# Reviewing a nanobody against a Dehalobacter DUF2922 protein

The binder covers a patch where an acidic helix lies beside a strand and neighbouring loops. The target is a DUF2922 domain-containing protein from Dehalobacter, possibly a single domain of it.

Target sequence: MANTRYVRLTFATTGGKTFGINVPDPIEGLTKAQCEAVMDTVIERNIFLTSSGELQLMRDVKVYDNNVEDLYDPPEG

Starting nanobody: QVQLQESGGGLVQAGGSLRLSCAAAGRTDSLKVMGWFRQAPGKEREFVGTMNLKYGRTYYADSVKGRFIISRDNAKNTVYLQMNSLKPEDTAVYYCAASWSYSVLEDHYNYWGQGTQVTVSS

The predicted pose of the binder on its target:
């Protein structure tokens, strides 16, 4: 297990739930504003369909820089 | 510039209904959402609900879901908040707000109205 650095983009869905996308290995210098612009584009183009509907609104964006010992990482979806 | 003007606040008994209006003026074609926040005395302002203006879809806070309905009149750049089954805890100043981003996050809202008082008596 090593440093895990990713950005989590969290959306509200039309079914009233949330949906998160983890983006691994974000580029150096990535800003919150750049993430938000991507999220706006994803919503504008309506290109994702989840089990709870379409992505409708951004709810959160966070950068995780996690230095945790972990013998097993579950597969990302 | 965008200007937002709320109207329709007032005093209503618990269990009653009230409809708020928010008229948008100015350069409104760049707005992605229009919605509502509220602030009760001594509390932080909280999200109530918003409309994704591209698709006309609405999203609500859990505390109001099923009781509040957001709608719009496209011809007049006006968004409404129909508040049904009102409770004393709904008492607050209600703010219309609008954003260039598809977001529920308060700090993403670029334009705000002056607020309108809603008081629900028991």
């Amino acid at each position: 297990m090593a440093n895990t650095r990713y950005v989590r983009l969290t959306f509200a869905t039309t079914g009233g739930k949330t949906f998160g996308i983890n983006v691994p290995d974000p580029i150096e210098g990535l800003t919150k504003a750049q993430c938000e612009a991507v999220m706006d584009t994803v919503i504008e183009r309506n290109i994702f369909l989840t089990s709870s509907g379409e992505l409708q609104l951004m709810r959160d964006v966070k950068v995780y820089d996690n230095n945790v010992e972990d013998l097993y990482d579950p597969p990302e979806g | 510039q965008v200007q937002l003007q709320e109207s329709g606040g007032g005093l209503v008994q618990a269990g009653g209904s009230l409809r708020l209006s928010c008229a948008a003026a100015g350069r409104t074609d760049s707005l992605k959402v229009m919605g509502w926040f509220r602030q009760a005395p001594g509390k932080e302002r909280e999200f109530v609900g918003t409309m994704n203006l591209k698709y006309g879809r609405t999203y609500y806070a859990d505390s109001v879901k099923g009781r509040f309905i957001i709608s719009r009149d496209n011809a007049k750049n006006t968004v409404y908040l129909q508040m049904n089954s009102l409770k004393p805890e709904d008492t607050a100043v209600y703010y219309c707000a609008a954003s260039w981003s598809y977001s529920v996050l308060e700090d993403h809202y670029n334009y705000w109205g002056q607020g309108t008082q809603v008081t629900v008596s028991s």

Numbering is sequential along each chain, not an antibody scheme. The target's helix presents E36, D40, I43 and E44, its strand runs through Q56, L57, M58 and R59, and its loops add T14, N46 and E54. The binder meets these with CDR2 and CDR3.

All structures and binding outcomes here are computed, not measured. Each variant is compared with the reference, the best design so far.

## S101R + Y102F + H108R

If tested, this variant should come out far behind the reference. The binder's S101, Y102 and H108 hydrogen-bond to target D40, E44 and E36 respectively, but the variant has no reliable pose. Arginine complements the helix's charge, so its bulk may be the problem, though the changes cannot be separated.

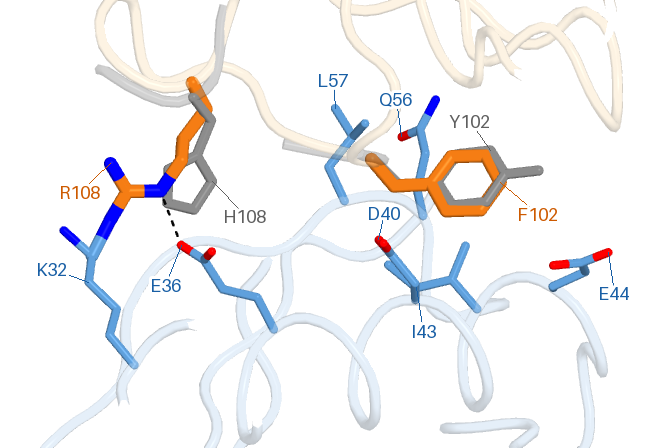
Y102F and H108R near target E36, D40 and E44, with old side chains gray, new ones orange and target residues blue. Only one of the repeated predictions is pictured each time, with dashes for its possible hydrogen bonds; the description keeps to bonds found in a majority of the models.

## R57Y + V104L

In this variant, the predicted hold on the target is stronger. In CDR2, Y57 trades arginine's salt bridge with target E54 for a hydrogen bond, keeps touching T14 and adds packing against Q56. A broad ring with a polar tip plausibly suits this polar surface. In CDR3, L104 keeps valine's contacts. Both changes are carried forward.

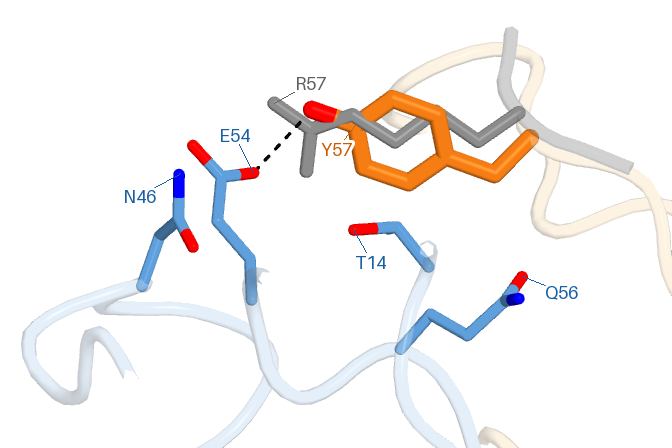
R57Y beside target T14, E54 and Q56.

## S101L + Y102F + L105I

These CDR3 changes likely favor complex formation. L101 packs against target D40 instead of hydrogen-bonding to it. F102 loses the hydrogen bond to target E44 and the L57 contact but keeps its backbone bonds, while I105 still rests on R59. The binder's K32, in CDR1, gains salt bridges to D40 and E44, which may offset the losses. All three changes enter the reference.

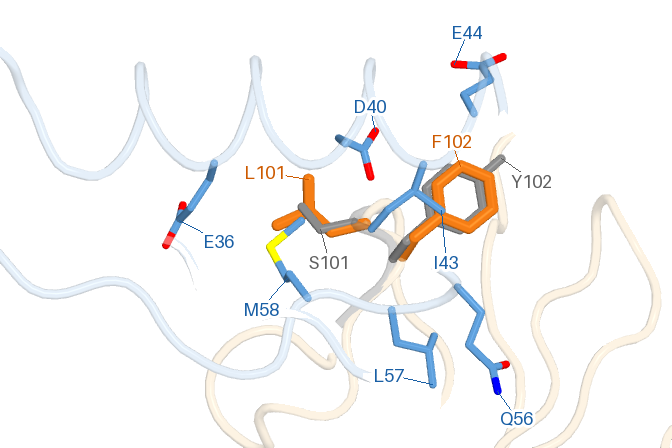
Y102F and S101L against target D40, I43 and E44.

## K32R + Y57S + Y59S

After these changes, the binder is expected to lose affinity relative to the reference. Its R32 preserves the salt bridges. S57 hydrogen-bonds to target Q56 but leaves T14 and E54, and S59 gives up packing on A12, G16 and L57 and the hydrogen bond to R59. Serine is probably too small to cover this surface.

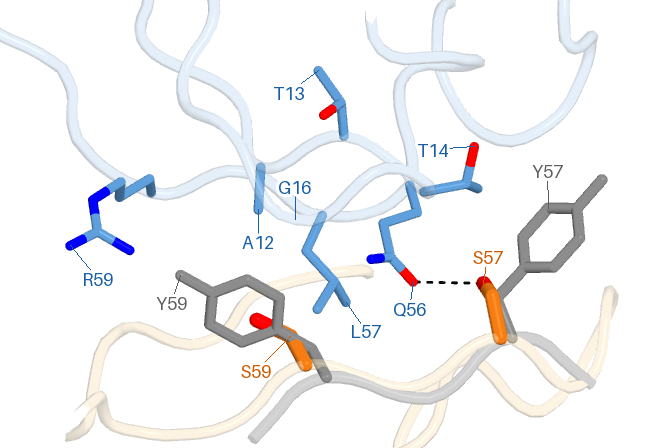
Y59S and Y57S near target A12, T14, Q56 and R59.

## K32N + Y59L + L104V

This variant should test far behind the reference. The binder's neutral N32 cannot form salt bridges, and L59 retains only target L57. V104 keeps leucine's contacts, but CDR2 loses hydrogen bonds to target E54 and Q56, suggesting that the whole loop sits less well.

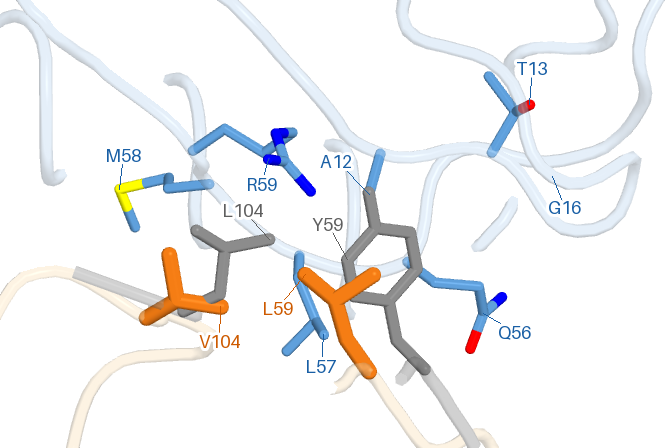
Y59L and L104V around target L57, M58 and R59.

## V33A + W100E + L101H

Here the modelled grip on the target is stronger. H101 both packs against and hydrogen-bonds to target D40, combining what leucine and serine did separately. Binder positions 33 and 100 make little contact before or after. F102 regains target L57 as L104 loses it, and the binder's K32 salt bridges disappear, so they seem dispensable. Histidine is a plausible but unproven source of the gain. All three changes are kept.

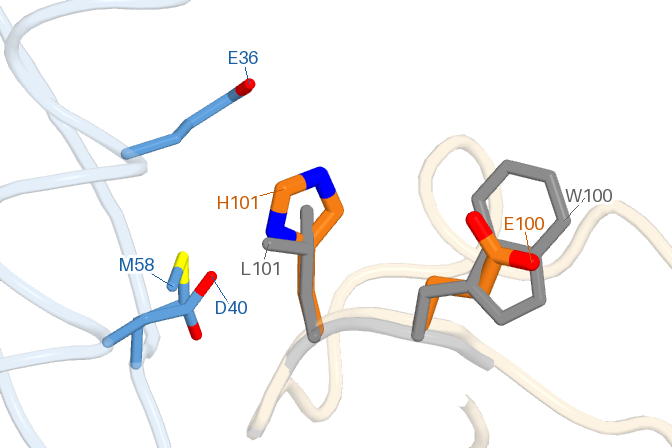
L101H and W100E near target E36, D40 and M58.

## F102Y + S103T + I105T

This set likely leaves complex formation about unaffected. Y102 restores the hydrogen bond to target E44, T103 packs on M58 as serine did, and T105 swaps packing on R59 for a bond to its backbone. The added polar contacts bring no clear net benefit, and the reference stays.

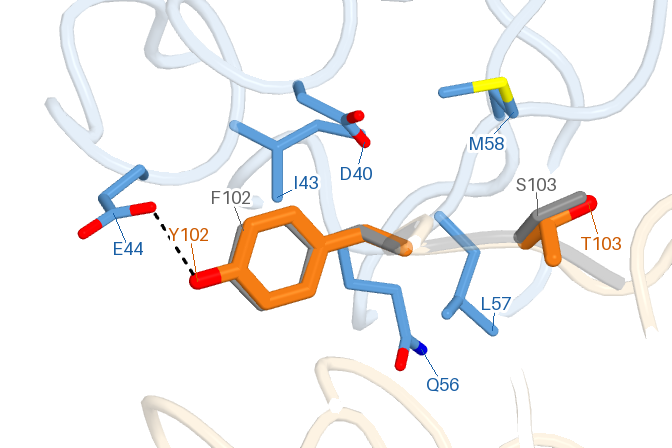
F102Y and S103T beside target E44, L57 and M58.

## Y55L + Y57V + H108F

With these changes, a large loss in affinity is predicted. L55 abandons the backbone of target E44 and the packing on N46, and both it and V57 lean only on Q56. F108 packs on target K32, E36 and M58 but cannot hydrogen-bond to E36. Although H101 picks up that bond, nonpolar side chains seem a poor exchange here.

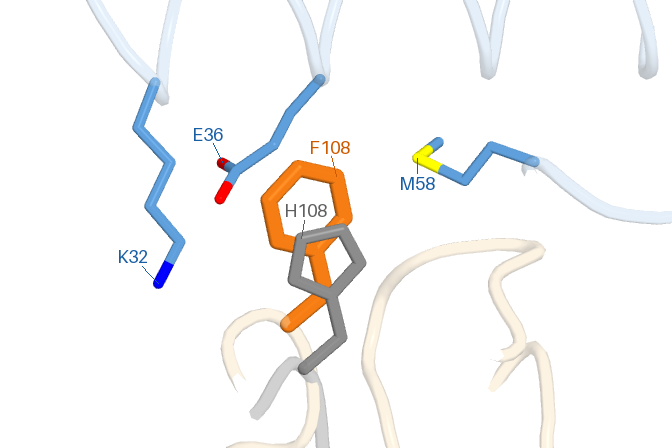
H108F beside target K32, E36 and M58.

## Y55E + L104E

Testing should place this pair far behind the reference. The binder's Y55 normally bonds to the backbone of target E44, and L104 lies against R59. With glutamates, no dependable pose emerges. Repulsion near target E44 and E54 is a possible cause.

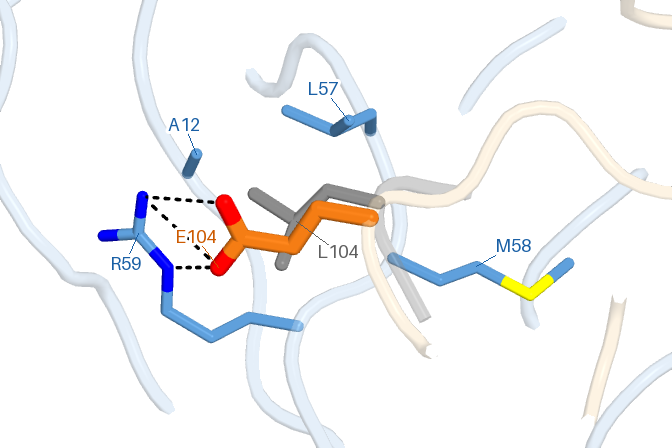
L104E near target L57, M58 and R59.

## H101S + F102Y + L104V

In this return to starting residues, the computed hold is weaker. S101 keeps the hydrogen bond to target D40 but loses the packing. Y102 bonds to E44, V104 touches L57, and the binder's K32 regains a salt bridge to D40. These gains do not rescue the variant, which hints that histidine's packing matters.

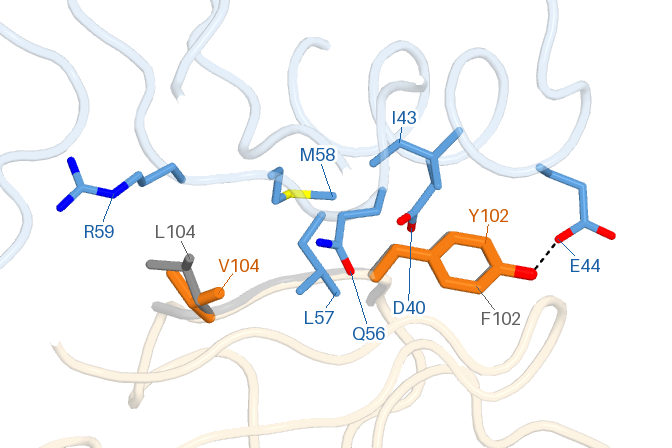
F102Y and L104V along target E44, L57 and R59.

## T58L + S103D + I105M

Together these likely disfavor complex formation strongly. The binder's L58 loses the backbone hydrogen bond to target Q56. D103 still packs on target M58 but brings negative charge close to E36, and H108 slips off M58. M105 keeps the R59 contact, so repulsion and the lost bond are the likelier causes.

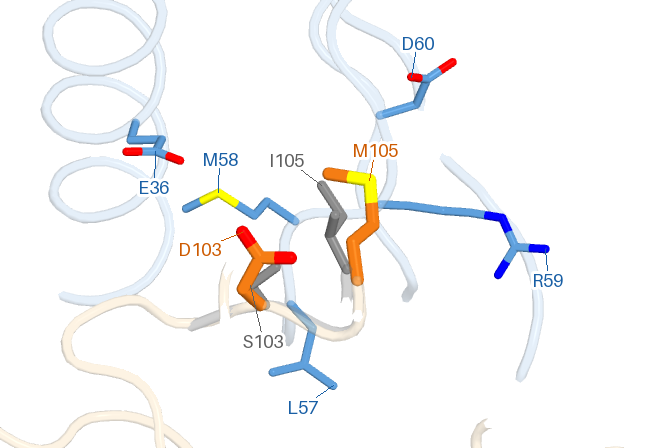
I105M and S103D near target E36, M58 and R59.

## Y55L + L104D + I105D

After this set, affinity is expected to fall below the reference's. L55 touches target N46 but loses the bond to E44. D104 forms a salt bridge with target R59 yet loses its backbone bond with M58, D105 makes no lasting contact, and the binder's T58 releases Q56. Charge pairing apparently cannot make up for these losses.

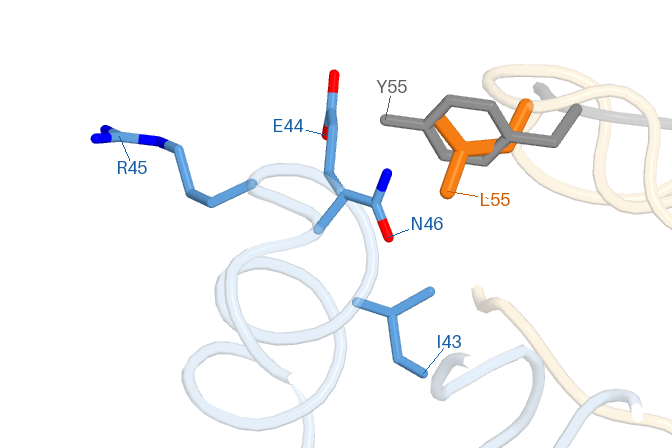
Y55L beside target E44 and N46.

## Y57Q + Y59W

If tested, this variant should trail the reference. The binder's Q57 keeps target T14 and Q56 but loses E54. W59 packs on target A12, G16 and K17, leaving L57 and R59, and binder T58 again loses its backbone bond. The larger ring may pull CDR2 away from the strand.

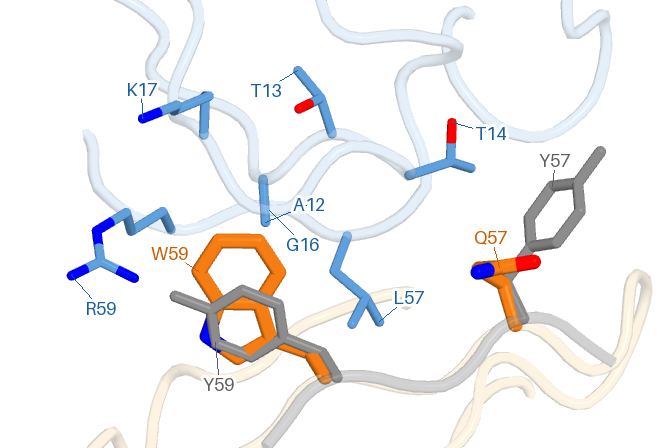
Y59W and Y57Q among target A12, T14, G16 and K17.

## Y55D + Y57R

The predicted hold of this variant is much weaker. D55 has no persistent contact, so the links to target E44 and N46 vanish. The binder's R57 recovers the salt bridge to target E54 but gives up Q56, and F102 loses L57. Both tyrosines probably offer coverage that these charged residues lack.

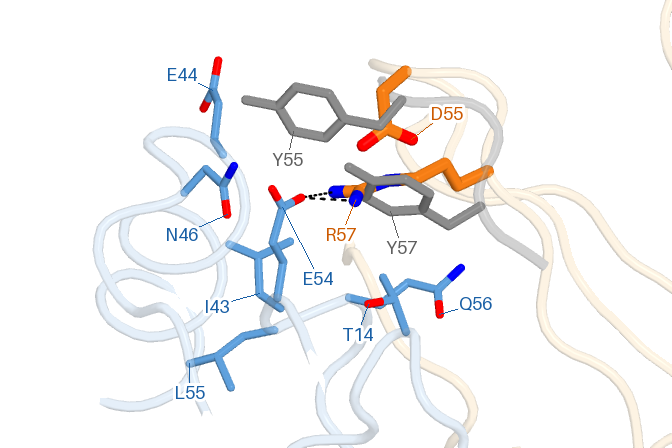
Y57R and Y55D near target T14, E44, N46 and E54.

## K32Y + Y57R + H108K

These changes likely disfavor complex formation by a wide margin. In the reference, binder K32 only grazes the helix, Y57 bonds to target E54, and H108 bonds to E36. The variant has no trustworthy pose, so contacts cannot explain the drop.

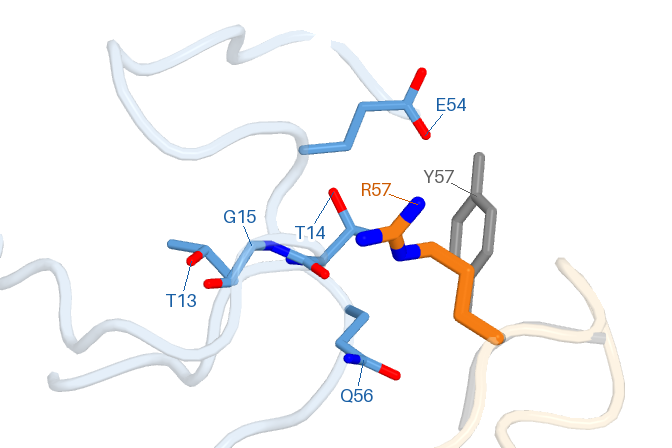
Y57R, laid onto the earlier design's pose, near target T14, E54 and Q56.

## N52S + Y55E + I105L

After these changes, the binder is predicted to lose affinity. S52 drops asparagine's hydrogen bond to the backbone of target Q56, and E55 sits near the like-charged target E54, which Y57 releases. L105 keeps the R59 contact. New bonds from binder K54 and Y57 to the target backbone apparently do not compensate.

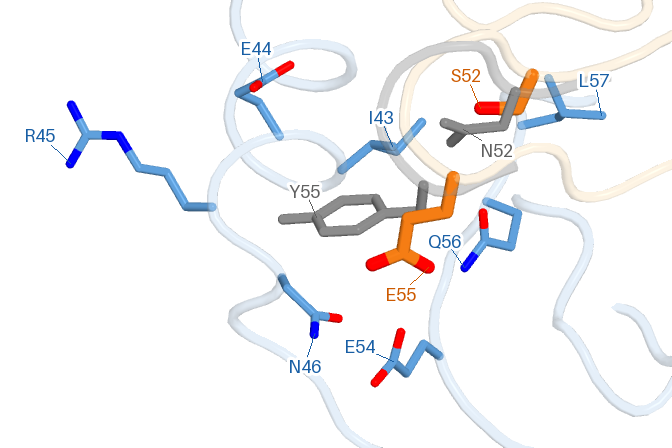
Y55E and N52S near target E44, E54 and Q56.

## Y55I + Y59K + F102M

This variant should come out far behind the reference. I55 leaves target E44 and N46 for Q56, and K59 puts positive charge where tyrosine bonded to target R59. M102 keeps its backbone bonds and helix packing but loses L57. CDR2 also loses its Y57 and T58 hydrogen bonds, suggesting that most of the damage lies there.

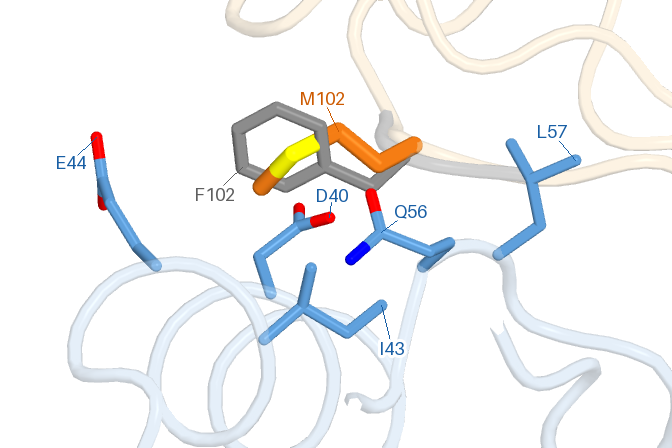
F102M against target D40, I43 and E44.

## What the predictions favor

The best design is the reference established by V33A + W100E + L101H. It also carries R57Y, Y102F, V104L and L105I, and is predicted to bind far better than the start, with a confidently modelled interface.

Final sequence: QVQLQESGGGLVQAGGSLRLSCAAAGRTDSLKAMGWFRQAPGKEREFVGTMNLKYGYTYYADSVKGRFIISRDNAKNTVYLQMNSLKPEDTAVYYCAASEHFSLIEDHYNYWGQGTQVTVSS

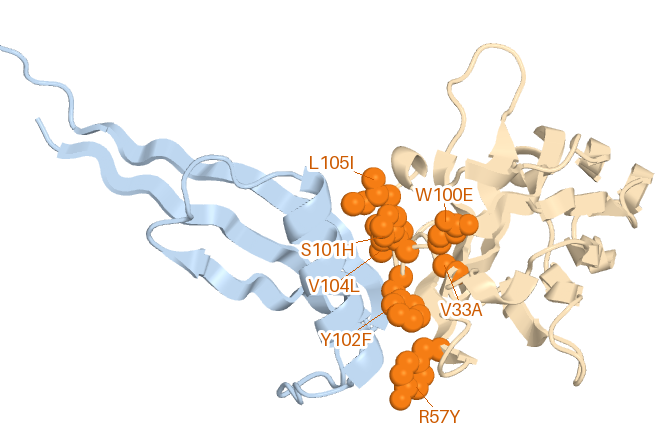
The whole final complex, with the target pale blue, the binder pale orange and side chains that differ from the start as orange spheres.

Changes always came in groups, so preferences at single positions are inferences. Against the helix, the predictions favor histidines at binder positions 101 and 108, which pack against and hydrogen-bond to target D40 and E36. Position 102 suits phenylalanine or tyrosine lying over target I43, E44 and L57. Leucine at 104 and isoleucine at 105 cover target R59.

In CDR2, the predictions favor tyrosines at 55, 57 and 59, each combining a ring for packing with a hydrogen bond, to target E44, E54 and R59 respectively. The backbone links are worth preserving too: binder N52 and T58 to target Q56, and binder 102 and 104 to target M58.

The predictions argue against acids at binder 55 or 103, lysine at 59, long basic side chains at 108, and small or purely aliphatic replacements for the CDR2 tyrosines. Despite its acidity, this surface appears to reward packing paired with hydrogen bonds more than added salt bridges.